The site on this bacterial amino-acid acetyltransferase posed a problem of mixed chemistry. Its helices and loops put aromatic rings, charged side chains and glycine-rich backbone close together, so a binder had to cover nonpolar surface while compensating any polar groups it took out of water. The starting binder was a three-helix miniprotein of 64 residues.

Target sequence: MEIRPATVNDLASIEALLHRCGLPVVGVSDHLQDFVVAMEGSTMCGCGGIERYGDAALLRSIAVAEHARDFGLGQRIVSRLVATCRSIQIRSLVLLTTTAEHYFTRHGFIRVARDQVPPLVLASSQFQGVCPGSAVSMVRVL

Starting binder sequence: SEEKVRKFMREARAKFKEMRRQGYSDNEIYDFLIDQFEKNFDPEDPKYKDYLDRVDDMLFLLMF

A model of the two together, with the target as the first chain:
């Protein structure tokens, strides 16, 4: 499986994969330049992306097709996105989660109150209502 | 071994679903299954990190 930057031709496949995984597609097209895809031949088996907000980024849309979930592909996608963030001097990576706080804690994220989230990230659609109000905010300093 | 981690992953997937039905939170299930992994696999095994990364990733994806 190969991880590469997304192109405009990947958008429909990303949205389909997100839909199958029950994840929001709002804003994917606006941030597509910062998405990656995992390919098995011509078949997309994973994706993930960031939204840039000054020196912070919002991690979003990590999805792996069911048949590809036994191979650590989700972590490979996140690692690729962290490397991208570092290469463009992003200082903090932000996410919202309802179910995976302990997982992200093991991966260097710290739960924070909303007033500790980098302010520009608060304008994202995720923070403005797309994610449930029960979601916790987490930040990883890079 | 590869057979051992695949067996663990099959059983962990089933256990995750069972514990959800019993009302456990995904955080509680995650903590339990990671603890089970750590008890059944030798941290000195050169493949330990590979196995842990695969189990950890599978559990993350089940939460969605």
């Amino acid at each position: 499986m190969e991880i590469r930057p997304a192109t405009v031709n990947d958008l429909a496949s990303i949205e389909a994969l997100l839909h199958r995984c029950g994840l929001p597609v709002v804003g994917v097209s606006d941030h597509l330049q910062d998405f990656v895809v995992a390919m098995e031949g011509s078949t997309m088996c994973g994706c993930g992306g960031i939204e840039r907000y000054g020196d912070a980024a919002l991690l979003r849309s990590i999805a792996v097709a069911e048949h590809a979930r036994d191979f650590g592909l989700g972590q490979r996608i996140v690692s690729r996105l962290v490397a991208t963030c570092r290469s463009i001097q992003i200082r903090s990576l932000v996410l919202l989660t309802t179910t995976a706080e302990h997982y992200f804690t093991r991966h260097g994220f710290i739960r924070v109150a909303r007033d500790q989230v980098p302010p520009l990230v608060l304008a994202s659609s995720q923070f403005q209502g797309v994610c449930p109000g029960s979601a916790v905010s987490m930040v990883r300093v890079l | 071994s590869e057979e051992k981690v695949r067996k663990f992953m099959r059983e962990a997937r089933a256990k995750f679903k069972e514990m959800r039905r019993q009302g456990y939170s995904d955080n509680e299930i995650y903590d339990f299954l990671i603890d089970q992994f750590e008890k059944n696999f030798d941290p000195e095994d050169p493949k330990y990190k590979d196995y842990l990364d695969r189990v950890d990733d599978m559990l993350f994806l089940l939460m969605f």

All structures and binding effects here were computed, and only experiments could confirm them. Each variant was made from, and compared with, the incumbent, meaning the best design up to that point. Residues belong to the binder unless marked as the target's.

## Variant 1: I34E, D57N, F60I

In the starting design, I34 grazed target R106, D57 hydrogen-bonded to the backbone of target L73, G74 and Q75, and F60 lay against target A100, Y103 and F104. Replacing all three was predicted to be very harmful. No reliable complex emerged, and the damage could not be assigned to any one substitution.

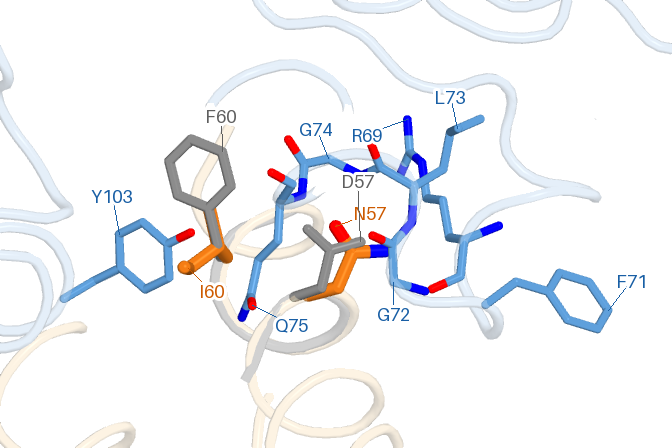
D57N and F60I are overlaid on the earlier pose near target G72 to Q75 and Y103, with old side chains gray, new ones orange and target residues blue. Only one of the repeated predictions is pictured each time, with dashes for its possible hydrogen bonds; the text counts only contacts that most of the models share.

## Variant 2: I34F, R54D, D57N

Here the amide at position 57, facing the same target backbone, came with changes to I34 and R54, which only brushed target R106 and D70, respectively. The calculation strongly disfavored the combination and could not place the binder with confidence. D57N was common to both variants so far, although neither isolated it.

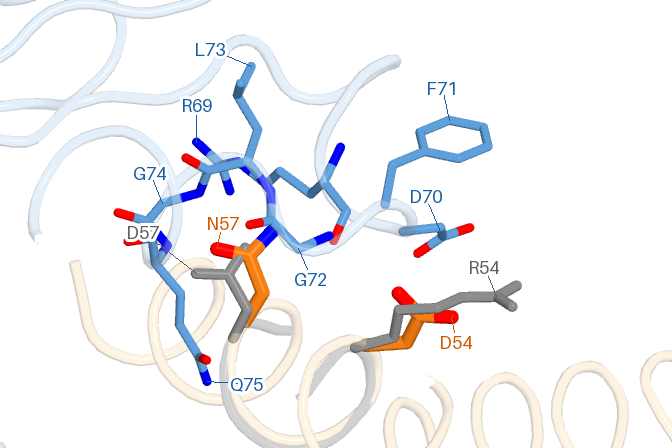
D57N and R54D are overlaid on the earlier pose beside target R69 to Q75.

## Variant 3: F60V

Valine replaced the ring that rested on target A100, Y103 and F104. Computed binding went down sharply, leaving no dependable pose. A short, branched side chain probably could not reach across the nonpolar patch that phenylalanine covered.

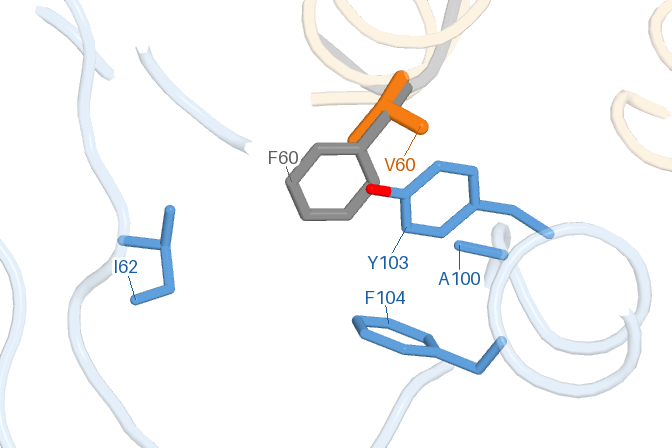
F60V is superimposed on the earlier pose among target I62, A100, Y103 and F104.

## Variant 4: D31N

D31 touched target H102 and hydrogen-bonded to it, and asparagine offered nearly the same shape without the charge. The substitution was predicted to weaken binding greatly. There was no trustworthy complex to inspect, but so conservative a change suggested that the carboxylate itself mattered, perhaps as the stronger acceptor for histidine.

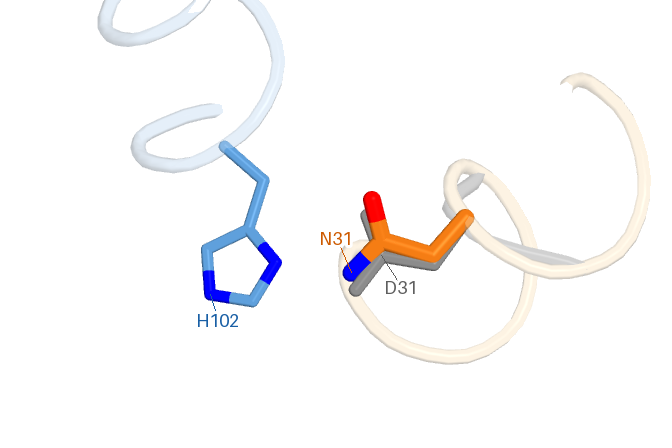
D31N is laid onto the earlier pose next to target H102.

## Variant 5: D26Q, I34E, R54S

D26 sat against target T99, while I34 and R54 made glancing contacts with target R106 and D70. This trio was heavily disfavored by the calculation, and the starting design remained the incumbent. With no settled pose and three simultaneous substitutions, the cause stayed open.

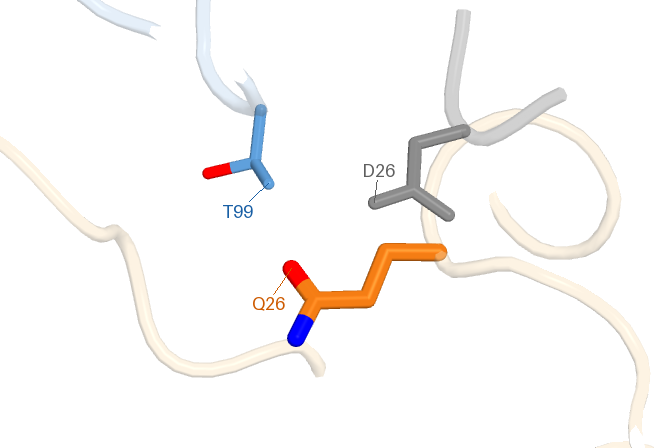
D26Q is shown beside target T99.

## Variant 6: L52F

L52, on the third helix, just reached target R106 and was exchanged for a larger aromatic residue. Computed binding went up substantially, and this variant became the incumbent. F52 still only grazed target R106, and Y30 lost its hydrogen bond to that arginine, so the contacts did not explain the gain. Better packing within the binder was one possibility.

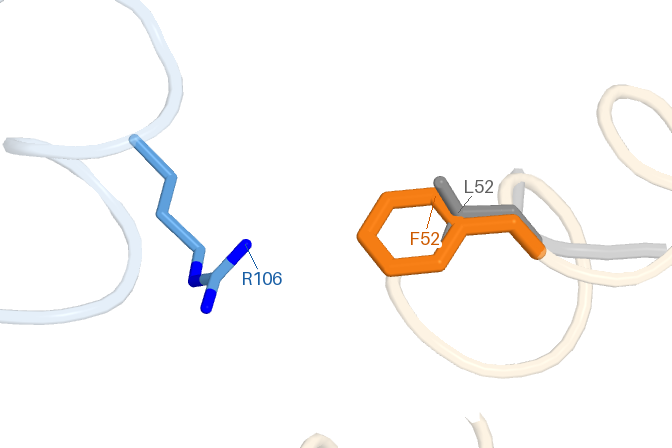
L52F appears near target R106.

## Variant 7: F60V

With F52 in place, valine again replaced the phenylalanine contacting target A100, Y103 and F104. It was predicted to be severely harmful, and once more no convincing pose formed. The improved background apparently could not make up for the missing ring.

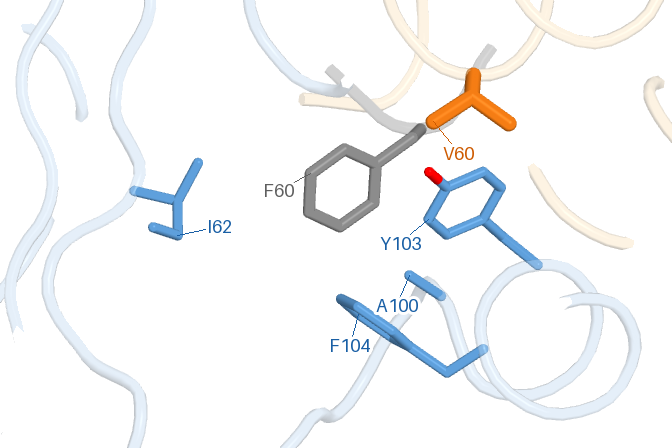
F60V is drawn with target I62, A100, Y103 and F104.

## Variant 8: F64Y

The binder's last residue, F64, leaned on target L23 in a loop, and tyrosine added a hydroxyl to its ring. The substitution was predicted to be helpful and was carried forward. Y64 kept the same contact without gaining a steady hydrogen bond. A more polar tip may have suited a partly exposed position, though the contacts gave no direct explanation.

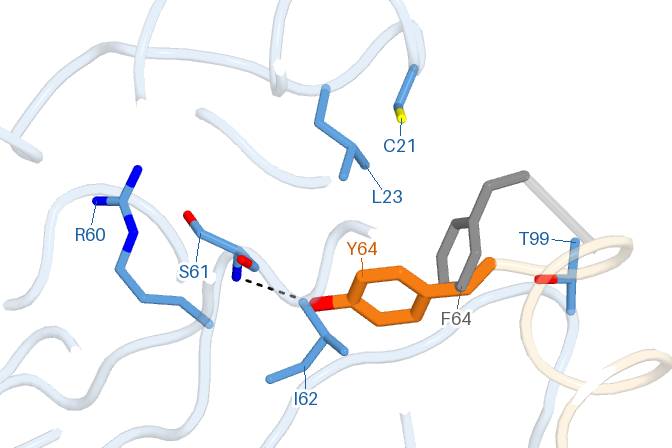
F64Y is shown among target C21, L23, R60, S61, I62 and T99.

## Variant 9: D26A

On the second helix, the aspartate adjoining target T99 was trimmed to alanine. Computed binding went down. A26 still touched that threonine, so the cost may have come from losing the charge or from a local effect on the binder's helix.

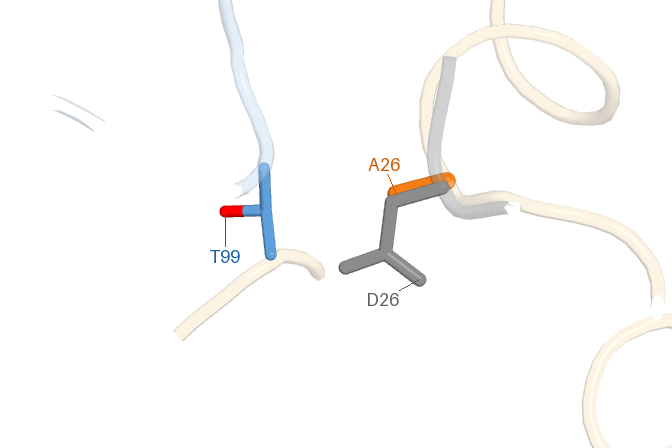
D26A appears alongside target T99.

## Variant 10: D57E

D57 nestled against target G72, G74 and Q75 and hydrogen-bonded to the backbone where a target helix began. Glutamate kept the charge and added one methylene. The calculation disfavored it by a wide margin. E57 retained the hydrogen bonds and added one to the backbone of target G72, but lost its packing against target G74 and Q75, while F60 lost contact with target I62. The longer side chain probably spoiled the close fit, at a cost that the extra hydrogen bond did not repay.

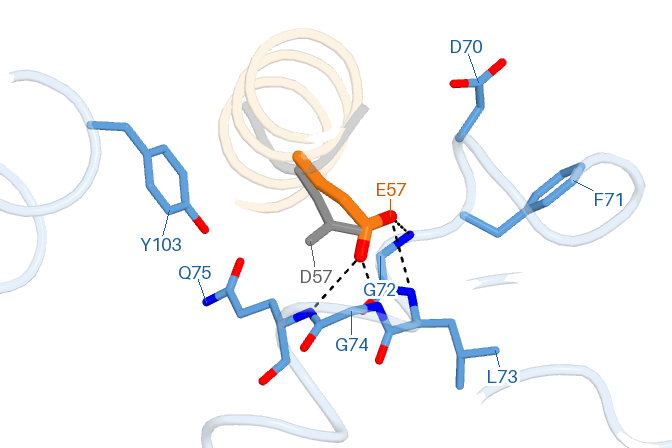
D57E is drawn with target D70 to Q75 and Y103.

## Variant 11: E38P

E38, in the second helix, formed a salt bridge with target R106. Proline there was predicted to weaken binding drastically, and no reliable pose remained. It removed both the charge and a backbone NH, so the lost ion pair, a distorted helix or both could have been responsible.

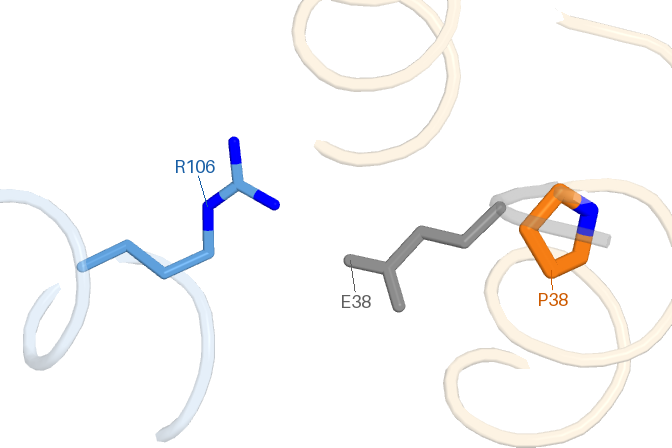
E38P is shown near target R106.

## Variant 12: I34R, F60Y, M63S

I34 skimmed target R106, and F60 contacted target I62, Y103 and F104. M63 lay against target T99 and A100, with its backbone hydrogen-bonded to the threonine. Computed binding fell steeply with these three substitutions, and the binder's placement became uncertain. Charge repulsion, a buried hydroxyl and lost methionine packing were all plausible causes that could not be separated.

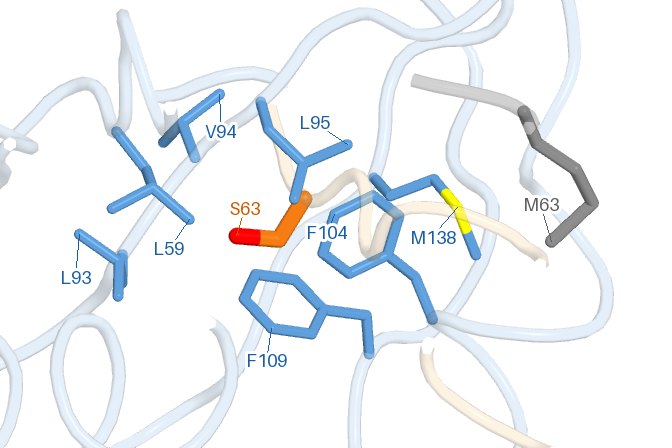
M63S is overlaid on the earlier pose, with target L59, L93, V94, L95, F104, F109 and M138 drawn.

## Variant 13: D57N

This time asparagine was the only change, replacing the aspartate that engaged the backbone of target L73, G74 and Q75. It was predicted to be highly harmful and gave no credible complex. The first turn of a helix offers free NH groups and a partial positive charge, which a neutral amide would be expected to satisfy less well. Taken with D57E, this suggested that both the charge and the length of aspartate mattered.

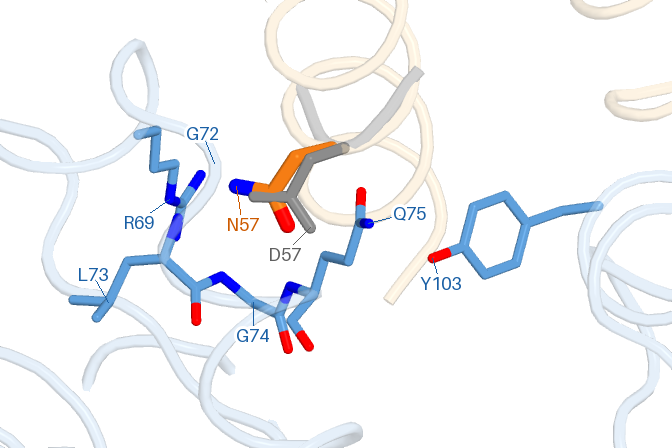
D57N is superimposed on the earlier pose near target R69, G72 to Q75 and Y103.

## Variant 14: F32Y

F32, on the second helix, had no persistent contact with the target. Tyrosine was predicted to be harmless but offered no clear advantage, so the incumbent stayed. Y32 did not engage the target either, which probably explained the indifference.

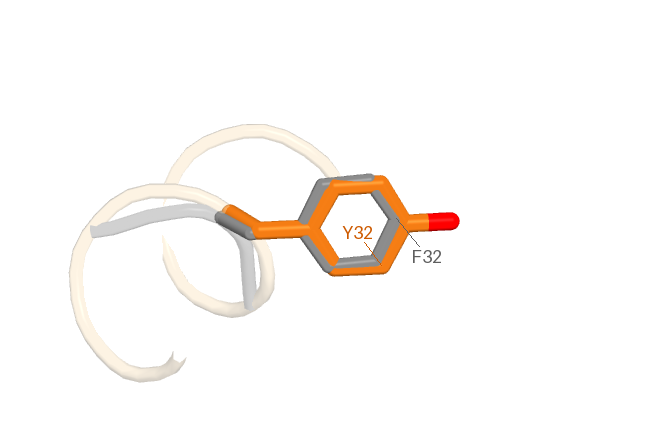
F32Y is shown with the old binder laid onto the new pose and no target residue close enough to draw.

## Variant 15: M9Y

M9, on the first helix, rested against target D70. Exchanging it for tyrosine was strongly disfavored by the calculation. Y9 hydrogen-bonded to that aspartate's backbone, but the binder shifted. D57 gained a bond to the backbone of target G72, L62 met target L23, and M63 met target L59. Meanwhile, L61 left target V64 and R69, and M63 lost its backbone bond to target T99. The rigid ring seemed to impose a poorer overall seating.

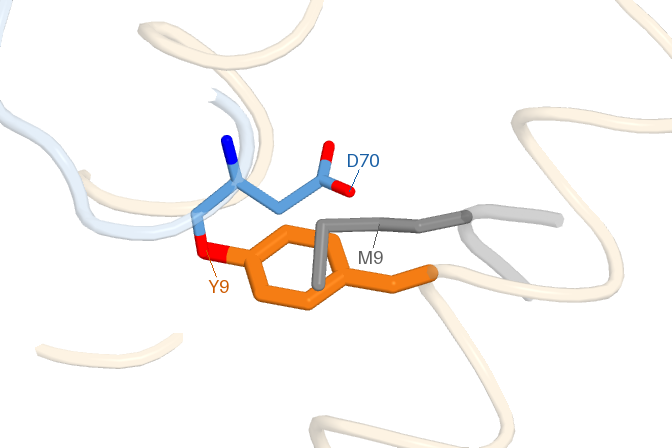
M9Y appears next to target D70.

## Variant 16: D26A, F32Y, Y64Q

Two earlier substitutions returned alongside a terminal glutamine. In the incumbent, D26 touched target T99, F32 had no steady target partner, and Y64 lay on target L23. The combination was predicted to strengthen binding, and all three passed into the new incumbent. A26 kept its contact and Y32 made none, while Q64 traded the leucine contact for a hydrogen bond to the backbone of target I62. That bond was a plausible contributor, since neither companion had helped alone, but Y64Q was never isolated and the gain could be credited only to the set.

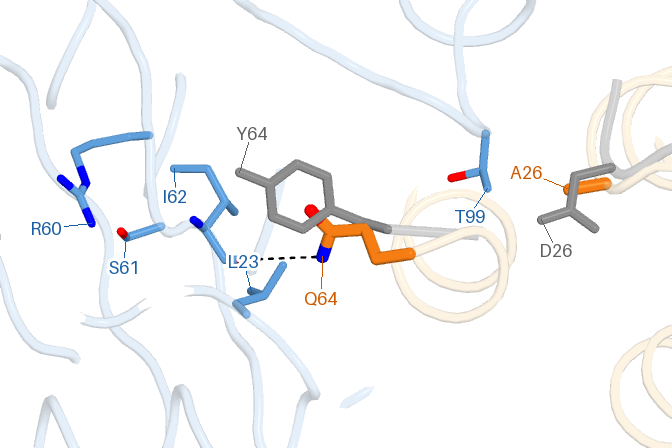
Y64Q and D26A are drawn with target L23, R60, S61, I62 and T99.

## Variant 17: M9K

Lysine replaced the methionine lying against target D70, an acid already paired with the binder's R13. Computed binding dropped markedly, even though K9 formed its own salt bridge to that aspartate. Desolvating a second positive charge near R13 may have cost more than the pairing returned. Together with M9Y, this pointed to a preference for a flexible, nonpolar side chain.

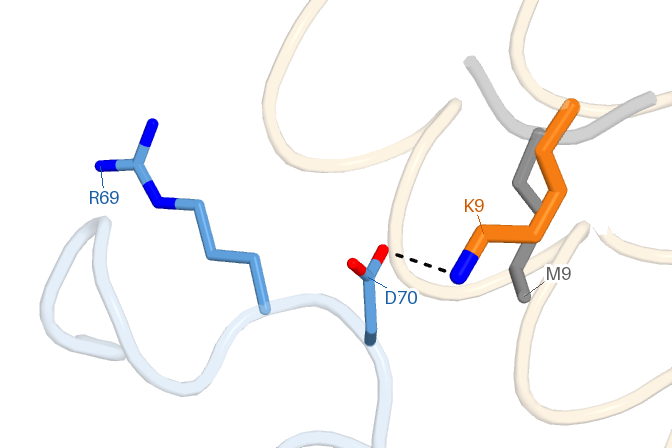
M9K is shown beside target R69 and D70.

## Variant 18: N27Y

N27 touched target H102 and hydrogen-bonded to the backbone of target E101 and H102. Tyrosine was predicted to weaken binding and was not kept. Y27 reached instead to the backbone of target T98 and lay against target T99. Elsewhere, F52 packed against target R106, D56 formed a salt bridge with it, and D57 bonded to target Y103. However, Y30 lost its packing against target Y103 and R106, and D31 lost its bond to target H102. Those losses along the second helix probably outweighed the gains along the third.

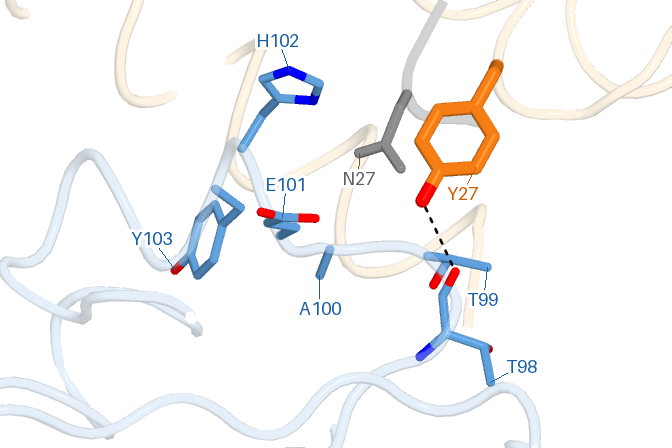
N27Y is drawn with target T98 to Y103.

## The final design and the site's preferences

The best design was variant 16, which carried D26A, F32Y, L52F and F64Q relative to the start. The calculation favored it greatly over the starting binder and modelled its interface with confidence.

Final binder sequence: SEEKVRKFMREARAKFKEMRRQGYSANEIYDYLIDQFEKNFDPEDPKYKDYFDRVDDMLFLLMQ

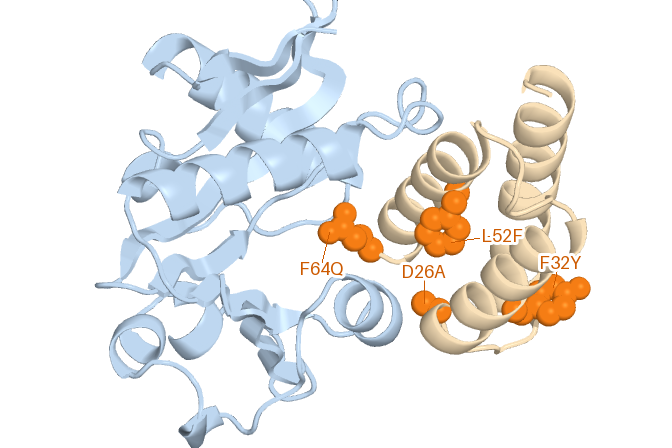
The whole final complex is shown with the target pale blue, the binder pale orange and side chains that differ from the start as orange spheres.

The predictions favored two anchors on the third helix: a short carboxylate at position 57 for the backbone of target L73 to Q75, and phenylalanine at 60 for the nonpolar patch of target I62, A100, Y103 and F104. On the second helix, they favored a compact amide at 27 and an acid at 31 around target H102, with glutamate preferred to proline at 38 opposite target R106. Beside target D70, they preferred methionine at 9. At the margins, phenylalanine was favored at 52, position 32 tolerated either ring tried, and glutamine at 64 was supported only in combination.

The changes to avoid, by these predictions, were neutralizing D31 or D57, lengthening D57, shrinking F60, putting proline at 38, and placing a bulky ring at 9 or 27 or a positive charge at 9. An added hydrogen bond or salt bridge was not enough to raise computed binding when it came at the expense of the existing fit.